# Mutating a nanobody against Bacillus subtilis YpbS

The target is the uncharacterized protein YpbS from Bacillus subtilis.

Target sequence: MSEVHKAISAHSSKQHEHIKAFMRLENMRELAIEEAVAKCRNDEPYTTDAINEITEQMNQLAKKGIVPTRRLVSKEMVREYVSRM

Starting nanobody, numbered sequentially along the chain: EVQLLESGGGLVQPGGSLRLSCAASGFIFGLYAMSWVRQAPGKGPEWVSGISAVGGLTYYADSVKGRFTISRDNSKNTLYLQMNSLRAEDTAVYYCARTQFFFSPDPHEADYRGQGTLVTVSS

Predicted complex (target, then binder):
């Protein structure tokens, strides 16, 4: 196959690994949200710092292309989510 | 191009059940939170339910909590809404919507919606 075909195949593979990396962070972020939600439901102290550290890593990946950005999560957003569970 | 195609609407009696489906294409479905929005005749849009991109976080409007269940199958690029104990006030066009945030109970937050499927709850 031509060099163009090899370049297209390498580009597609790189995009798949990029998406996988983002999805691993998304799984971690959802688990961190679940932890904050559990604390909020139990009237225990909580922060969103762990959530937002992951969120910023995801946004660094988003600078490189095909994945969306994520919004930072505030404590108020966690409280509002708990009210609608 | 992004496409969202709702199906499963119809006429049902009060107390009945329906399951709505939304087939997604043109984007990587598993990267996006999704929601259901409905619009009753002569009223503005109302957010109904939302689900995170992974599918582990779900949330509902008070008016449907306990009766509706949102779910998704990322391997099939499909979003679902199981509607039980239907009431006349549930009559509306139901839209599948793509959102950027795992929790957004604002019906205007969606960056894309489908054409909708009509649910009529009547005797």
């Amino acid at each position: 196959m031509s060099e163009v075909h090899k370049a297209i195949s390498a580009h597609s593979s790189k995009q798949h690994e990029h998406i996988k990396a983002f999805m691993r962070l998304e799984n971690m972020r959802e688990l961190a949200i679940e932890e904050a939600v559990a604390k909020c439901r139990n009237d225990e102290p909580y922060t969103t710092d762990a959530i937002n550290e992951i969120t910023e890593q995801m946004n660094q990946l988003a600078k490189k292309g095909i994945v969306p950005t994520r919004r930072l999560v505030s404590k108020e957003m966690v409280r509002e989510y708990v009210s609608r569970m | 191009e992004v496409q969202l195609l709702e199906s499963g609407g119809g006429l049902v009696q009060p107390g009945g059940s329906l399951r709505l489906s939304c087939a997604a294409s043109g984007f990587i479905f598993g990267l996006y939170a999704m929601s259901w929005v409905r619009q009753a005749p002569g009223k503005g849009p109302e957010w109904v339910s939302g689900i995170s991109a992974v599918g582990g976080l779900t949330y509902y409007a008070d008016s449907v909590k306990g009766r509706f269940t949102i779910s998704r199958d990322n391997s099939k690029n499909t979003l679902y809404l199981q509607m039980n104990s239907l009431r006349a006030e549930d009559t509306a066009v139901y839209y599948c919507a793509r959102t950027q945030f795992f929790f957004s109970p604002d019906p205007h937050e969606a960056d894309y919606r489908g054409q909708g499927t009509l649910v009529t709850v009547s005797s």

All structures and outcomes here are computed predictions, untested by experiment.

## Thr99→Ser + Phe103→Pro + Glu109→Asp

Q: In the binder's CDR3, Phe103 rests against target Glu80, Tyr81 and Arg84, Glu109 forms a salt bridge with target Arg71, and Thr99 has no steady contact. What do these mutations do?

A: Predicted affinity is lower, so the starting sequence remains the working design. Pro103 touches target Met77 and Tyr81, while Ser99 and Asp109 make no lasting contact. Losing the aromatic ring, the salt bridge or both may be responsible.

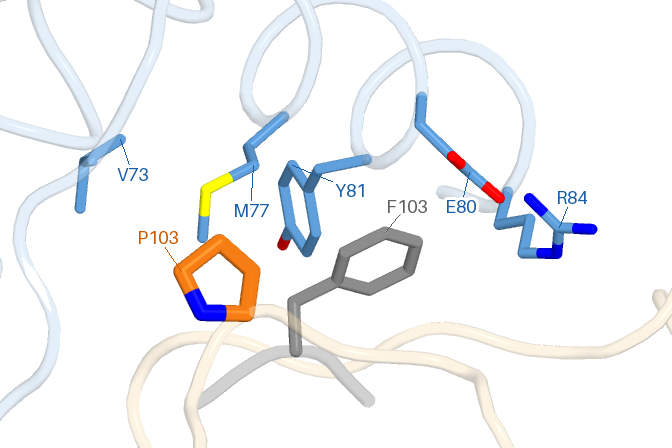
Phe103→Pro near target Met77, Glu80, Tyr81 and Arg84, with the old side chain gray, the new one orange and target residues blue. Dashes in these pictures mark polar contacts in a single prediction; the description keeps to bonds found in a majority of the models.

## Leu31→Lys + Gly55→Leu + Gln100→Phe

Q: Leu31 in CDR1 nestles among target Phe22, Met23, Val67 and Pro68. Binder Gly55 grazes target Glu30, and Gln100 grazes target Thr69 and Arg70. How does replacing them fare?

A: Predicted affinity is far lower, and the binder cannot be placed reliably. A charged lysine plausibly suits the hydrophobic patch poorly, though the added bulk elsewhere could contribute.

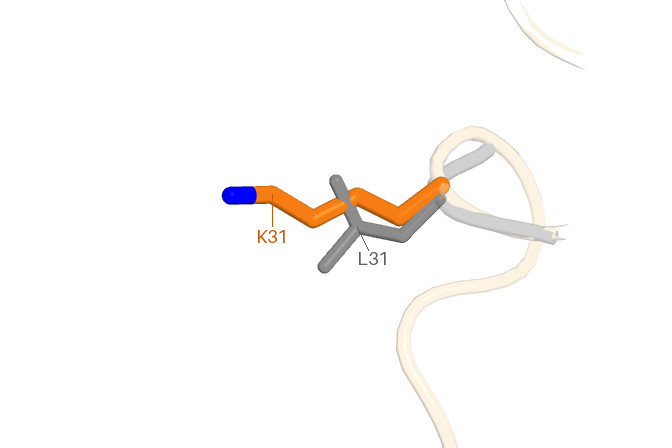
Leu31→Lys, with the previous binder overlaid on the new pose.

## Thr58→Ile + Phe101→Glu + Asp106→Tyr

Q: Thr58 in CDR2 hydrogen-bonds through its backbone to target Tyr81. In CDR3, Phe101 lies against target Arg71 and Met77, while Asp106 has no steady partner. What follows from changing all three?

A: Predicted affinity is higher, and this becomes the working design. Glu101 forms salt bridges with target Arg29 and Arg71 and hydrogen-bonds to the latter's backbone. Ile58 keeps the backbone bond, and Tyr106 finds no partner. An acid among arginines is the likeliest explanation, although its effect is not isolated.

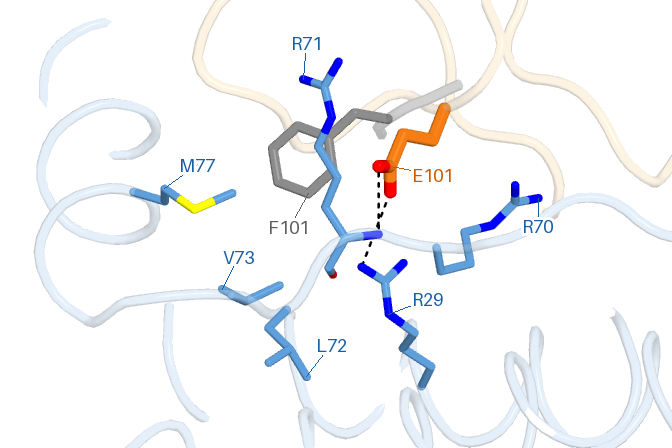
Phe101→Glu beside target Arg29, Arg70, Arg71 and Met77.

## Val54→Lys + Gln100→Trp + Glu101→Tyr

Q: Val54 in CDR2 touches target Glu26 and Glu30, the backbone of binder Gln100 bonds to target Arg70, and Glu101 pairs with target Arg29 and Arg71. What happens with larger side chains?

A: The result is far lower predicted affinity, with no dependable binding geometry. Crowding and the removal of the acid are possible causes, but there are no reliable contacts to confirm either.

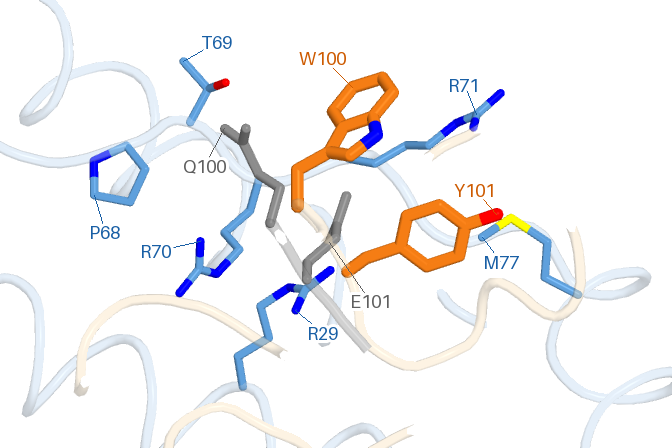
Glu101→Tyr + Gln100→Trp near target Arg29, Pro68, Arg70 and Arg71.

## Leu31→Ile + Leu57→Tyr + Phe103→Trp + Ser104→Glu

Q: Binder Leu31 occupies the patch around target Phe22. Leu57 and Phe103 both touch target Ile33 and Tyr81, and Ser104 hydrogen-bonds to target Arg71. How do these replacements compare?

A: They give lower predicted affinity. Ile31 preserves leucine's contacts, but Tyr57 loses target Ile33 and Trp103 loses target Tyr81. Glu104 gains a salt bridge to target Arg71 as Glu101 loses its own, suggesting that the acids compete for one partner.

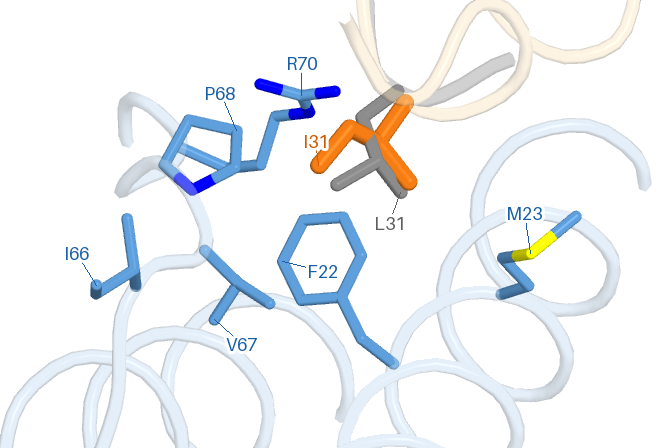
Leu31→Ile among target Phe22, Met23, Val67 and Pro68.

## Phe103→Pro

Q: In the working design, Phe103 contacts target Ile33, Val73, Met77 and Tyr81. What does proline do here on its own?

A: Predicted affinity is far lower. Pro103 has no persistent contact with the target. Its small ring probably cannot cover this hydrophobic surface, and its constrained backbone may also reshape CDR3.

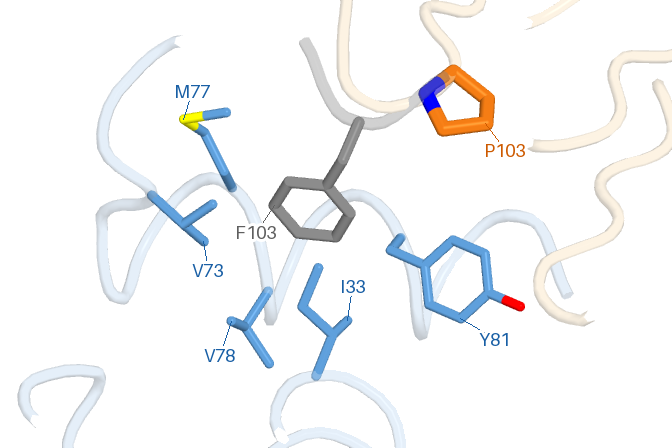
Phe103→Pro beside target Ile33, Val73, Met77 and Tyr81.

## Glu101→Trp

Q: Binder Glu101 makes salt bridges with target Arg29 and Arg71, and bonds to the Arg71 backbone. How does a large aromatic compare?

A: Tryptophan gives lower predicted affinity. It settles against target Ile33, Val73 and Met77, while binder Phe103 loses touch with that isoleucine and valine. It appears to give up polar bonds for a surface the binder already covered.

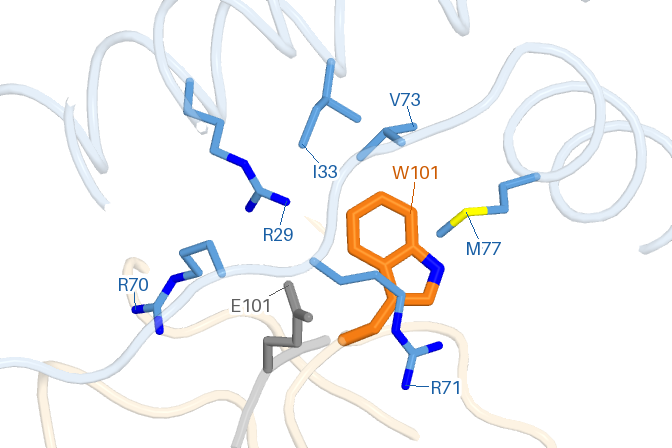
Glu101→Trp with target Arg29, Ile33, Arg71, Val73 and Met77.

## Ile28→Gln + Gly30→Ile + Leu57→Phe + Ser104→Asp

Q: In CDR1, Ile28 touches target Ile19 and Gly30 skims target Met23. Binder Leu57 meets target Ile33 and Tyr81, and Ser104 bonds to target Arg71. What does this combination bring?

A: It brings far lower predicted affinity. Gln28 still touches target Ile19, Ile30 leans on target Met23, and Phe57 adds target Glu30 and Glu34. However, Asp104 hardly reaches the arginine, and binder Ile58 loses its bond to target Tyr81. The lost hydrogen bonds may outweigh the extra packing.

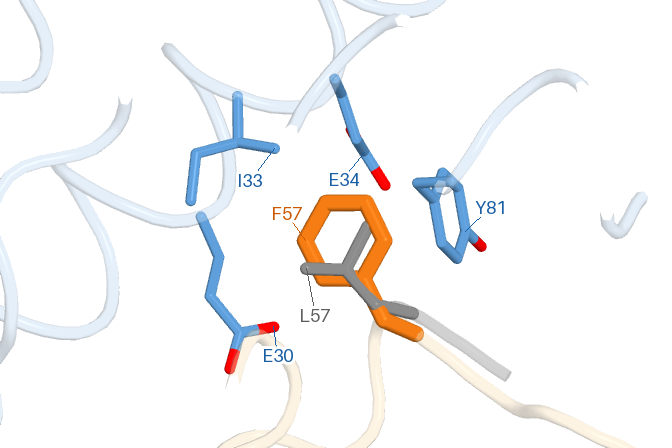
Leu57→Phe near target Glu30, Ile33, Glu34 and Tyr81.

## Glu101→His

Q: The negative charge of binder Glu101 pairs with target Arg29 and Arg71. What happens with a mostly neutral histidine?

A: Predicted affinity is higher, and His101 joins the working design. The salt bridges disappear, but histidine lies against target Arg71 and hydrogen-bonds to both its side chain and its backbone. Framework residues Trp47 and Tyr60 also regain contact with target Arg84. Well-placed hydrogen bonds may matter more here than charge.

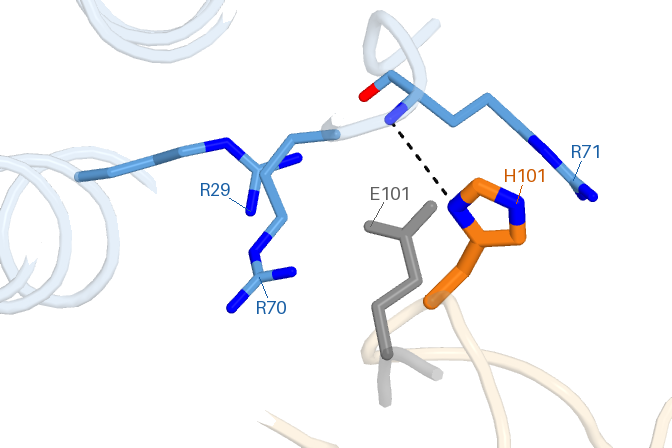
Glu101→His beside target Arg29, Arg70 and Arg71.

## Ile58→Thr + Gln100→Pro + His101→Phe + Ala110→Ile

Q: Binder Ile58 bonds to target Tyr81, Gln100 brushes the target's Pro68–Arg70 stretch, His101 bonds to target Arg71, and Ala110 has no steady contact. Where do these mutations lead?

A: They lead to lower predicted affinity. Thr58 keeps the backbone bond, while Pro100 and Ile110 make little or no contact. Phe101 turns to target Ile33, Val73 and Met77, as tryptophan did, so the missing bonds to the arginine are a plausible cause.

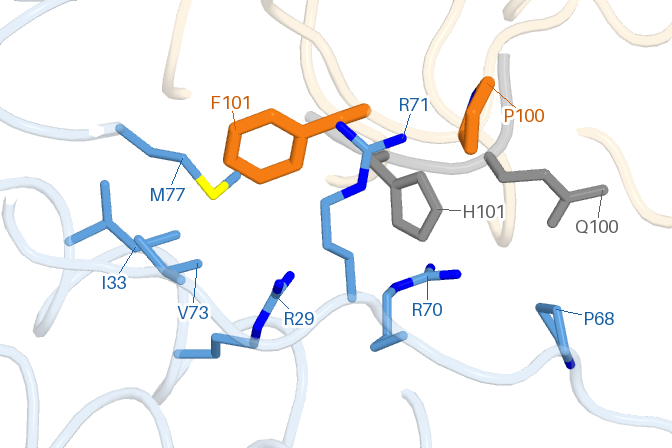
His101→Phe + Gln100→Pro with target Ile33, Arg71, Val73 and Met77.

## Leu31→Glu + His101→Phe + His108→Gly + Glu109→Val

Q: Binder Leu31 sits against target Phe22, Met23, Val67 and Pro68. His101 bonds to target Arg71, which Glu109 only grazes, and His108 has no regular partner. What is the effect of replacing them?

A: Predicted affinity is far lower, and no trustworthy pose emerges. A charge in the hydrophobic patch is again suspect, but its effect cannot be separated from the other mutations.

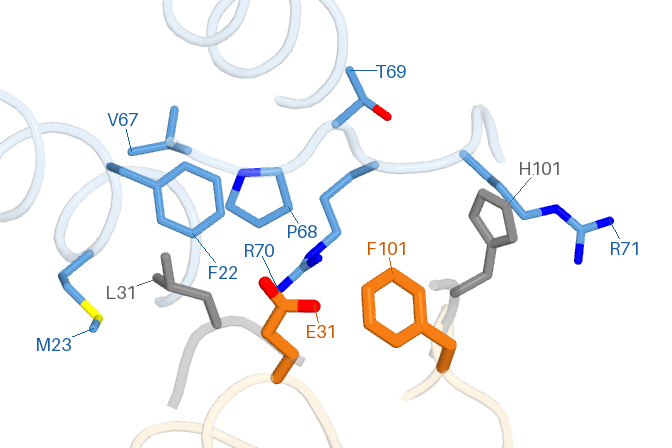
Leu31→Glu + His101→Phe near target Phe22, Met23, Pro68 and Arg71.

## Thr99→Ser

Q: Thr99 in CDR3 makes no lasting contact with the target. Does removing its methyl group matter?

A: Predicted affinity is essentially unchanged, and the working design keeps threonine. Ser99 likewise has no target partner, which probably explains the tolerance. Elsewhere, binder Glu109 gains a salt bridge to target Arg71, while Phe102 loses target Tyr81.

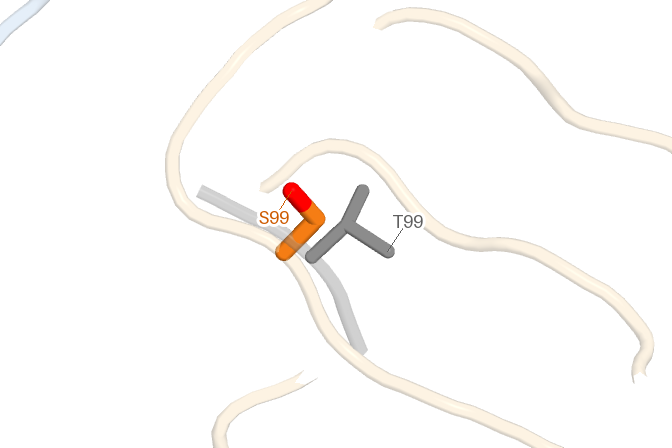
Thr99→Ser, with no target residue near enough to show.

## Phe102→Gly

Q: Phe102 in CDR3 covers target Ile33, Val73, Met77 and Tyr81. What happens without its side chain?

A: Lower predicted affinity follows. Gly102 only skims target Glu26, Glu30 and Arg70, and neighbouring His101 loses its bond to the side chain of target Arg71. Reduced hydrophobic packing and a looser loop could both contribute.

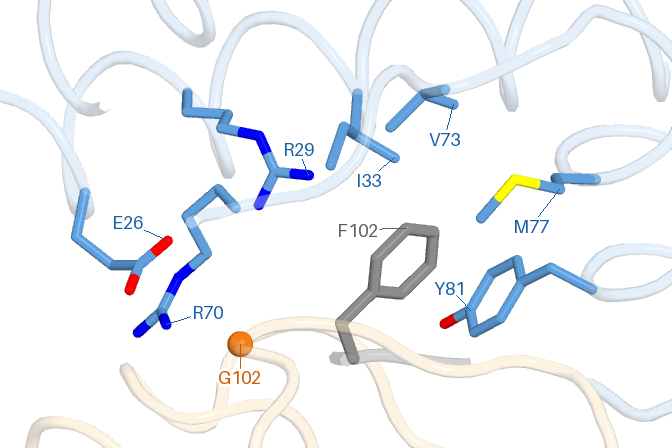
Phe102→Gly with target Ile33, Val73, Met77 and Tyr81.

## His101→Phe

Q: Binder His101 hydrogen-bonds to the side chain and backbone of target Arg71. What does restoring the original phenylalanine do by itself?

A: Predicted affinity comes out far lower. Phe101 touches target Arg71 and Met77, but its ring lacks histidine's hydrogen-bonding nitrogens. Binder Phe102 and Phe103 also lose target Met77. This single mutation suggests that position 101 needs polar groups as well as packing.

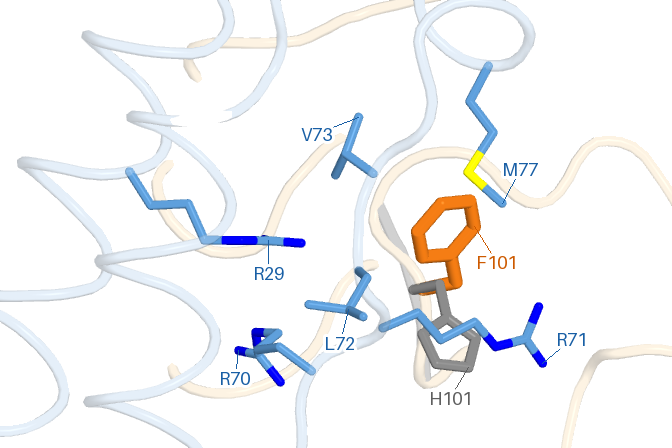
His101→Phe beside target Arg29, Arg71, Val73 and Met77.

## Phe103→Leu

Q: Binder Phe103 now lies against target Met77, Glu80, Tyr81 and Arg84. How does a smaller hydrophobic side chain fare?

A: Leucine gives far lower predicted affinity. It touches target Val73, Met77 and Tyr81, but target Arg84 loses contact with this position and with framework Trp47 and Tyr60. The binder's N-terminus also meets the target's, hinting at a shifted fit. Hydrophobicity alone seems insufficient without phenylalanine's size and shape.

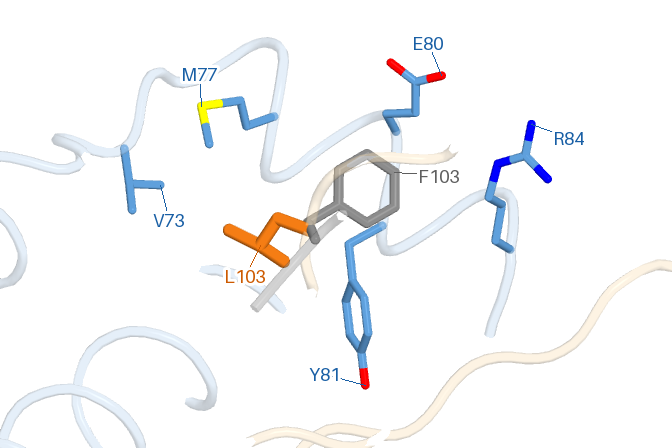
Phe103→Leu among target Val73, Met77, Glu80, Tyr81 and Arg84.

## Tyr32→Ile + Gln100→Leu + His101→Gln

Q: Tyr32 in CDR1 rests on target Pro68, binder Gln100 brushes the same loop, and His101 bonds to target Arg71. What comes of changing them together?

A: Predicted affinity is far lower. Ile32 loses the proline contact, and Leu100 scarcely reaches target Arg70. Gln101 hydrogen-bonds to the backbone of target Thr69 and Arg71, so a polar residue here apparently does not suffice. Lost packing at position 32 and elsewhere may be responsible.

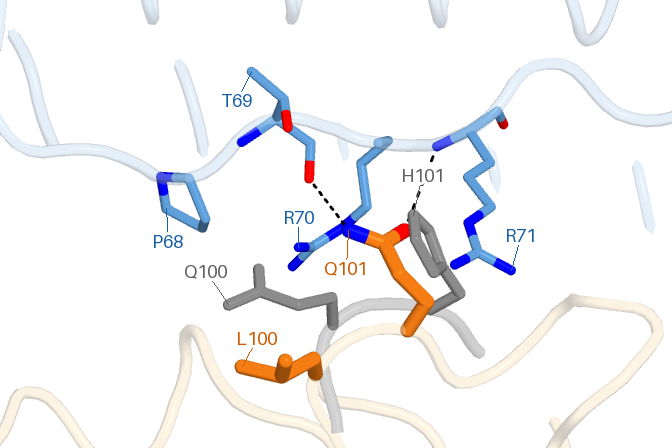
His101→Gln + Gln100→Leu along target Pro68, Thr69, Arg70 and Arg71.

## Gly30→Ser + Gln100→Arg + His101→Glu + Phe102→Gly

Q: Binder Gly30 grazes target Met23, and Gln100 grazes target Pro68–Arg70. His101 bonds to target Arg71, while Phe102 covers target Ile33, Val73, Met77 and Tyr81. How does this set fare?

A: Predicted affinity is higher, making this the working design. Ser30, Arg100 and Gly102 touch the target only lightly, and Glu101 keeps the bond to the backbone of target Arg71. Binder Phe103 leaves target Glu80 and Arg84 for Ile33 and Val73, taking over surface vacated by Phe102. Since Phe102→Gly alone lowered predicted affinity, the mutations probably act together to rearrange CDR3.

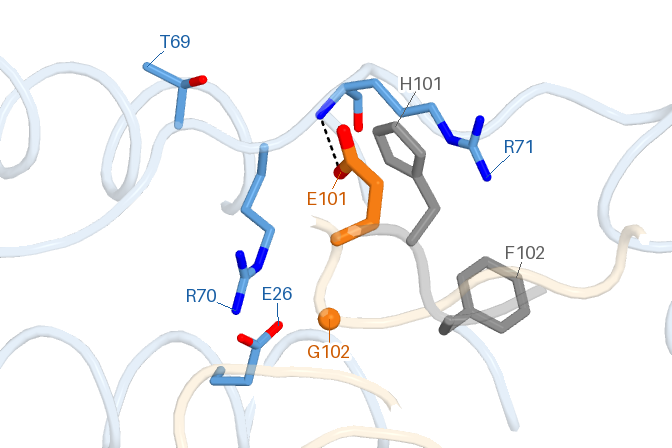
Phe102→Gly + His101→Glu near target Glu26, Thr69, Arg70 and Arg71, with the previous binder overlaid on the new pose.

## Ile58→Thr + Glu101→Phe + Tyr106→Gly

Q: Binder Ile58 bonds to target Tyr81, Glu101 bonds to target Arg71, and Tyr106 now rests on target Met77 and Glu80. What do these replacements do?

A: Predicted affinity is lower, so the working design stands. Phe101 touches the arginine without a hydrogen bond, while Thr58 and Gly106 retain only glancing contacts. Any of these losses could contribute.

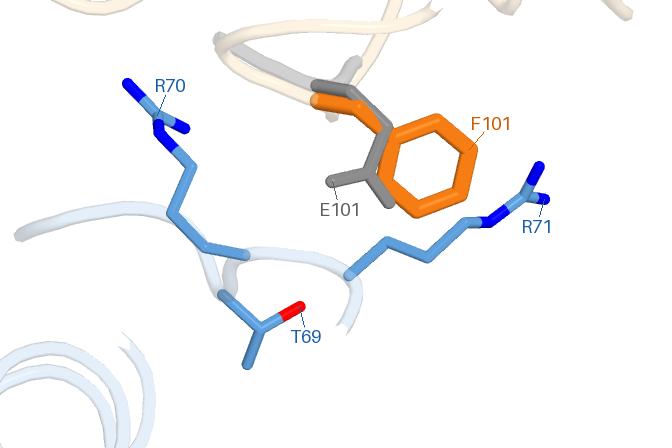
Glu101→Phe beside target Thr69, Arg70 and Arg71.

## The resulting design

The best design overall carries Gly30→Ser + Thr58→Ile + Gln100→Arg + Phe101→Glu + Phe102→Gly + Asp106→Tyr. Its predicted affinity is far higher than the starting nanobody's, and its interface is modelled with confidence.

Final sequence: EVQLLESGGGLVQPGGSLRLSCAASGFIFSLYAMSWVRQAPGKGPEWVSGISAVGGLIYYADSVKGRFTISRDNSKNTLYLQMNSLRAEDTAVYYCARTREGFSPYPHEADYRGQGTLVTVSS

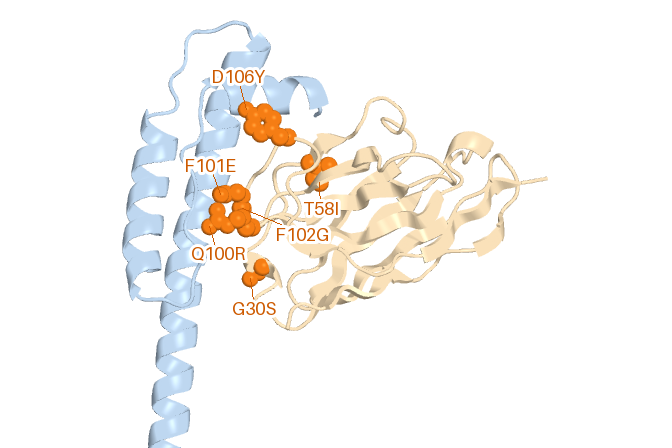
The whole final complex, with the target pale blue, the binder pale orange and side chains that differ from the start as orange spheres.

## What YpbS wants from a binder

The predictions favor hydrophobic side chains on two target patches. Binder Leu31 covers target Phe22, Met23, Val67 and Pro68, while binder Phe103 covers target Ile33, Val73, Met77 and Tyr81. At binder position 101, they favor histidine or glutamate, hydrogen-bonded to the backbone of target Arg71.

The best model also keeps CDR2 Ser52, Val54 and Gly56 bonded to target Glu30, and Leu57, Ile58 and Tyr59 around target Tyr81. In CDR3, Ser104 and Glu109 engage target Arg71, while Pro105, Tyr106 and Pro107 line the target helix from Met77 to Arg84.

The predictions argue against proline or leucine at binder position 103, and against phenylalanine or tryptophan at 101. Charge at 31 also looks unfavorable, though it appears only alongside other mutations. Glycine at 102 is favored only in a combination where Phe103 takes over the exposed hydrophobic surface, so neighbouring CDR3 positions are best judged together.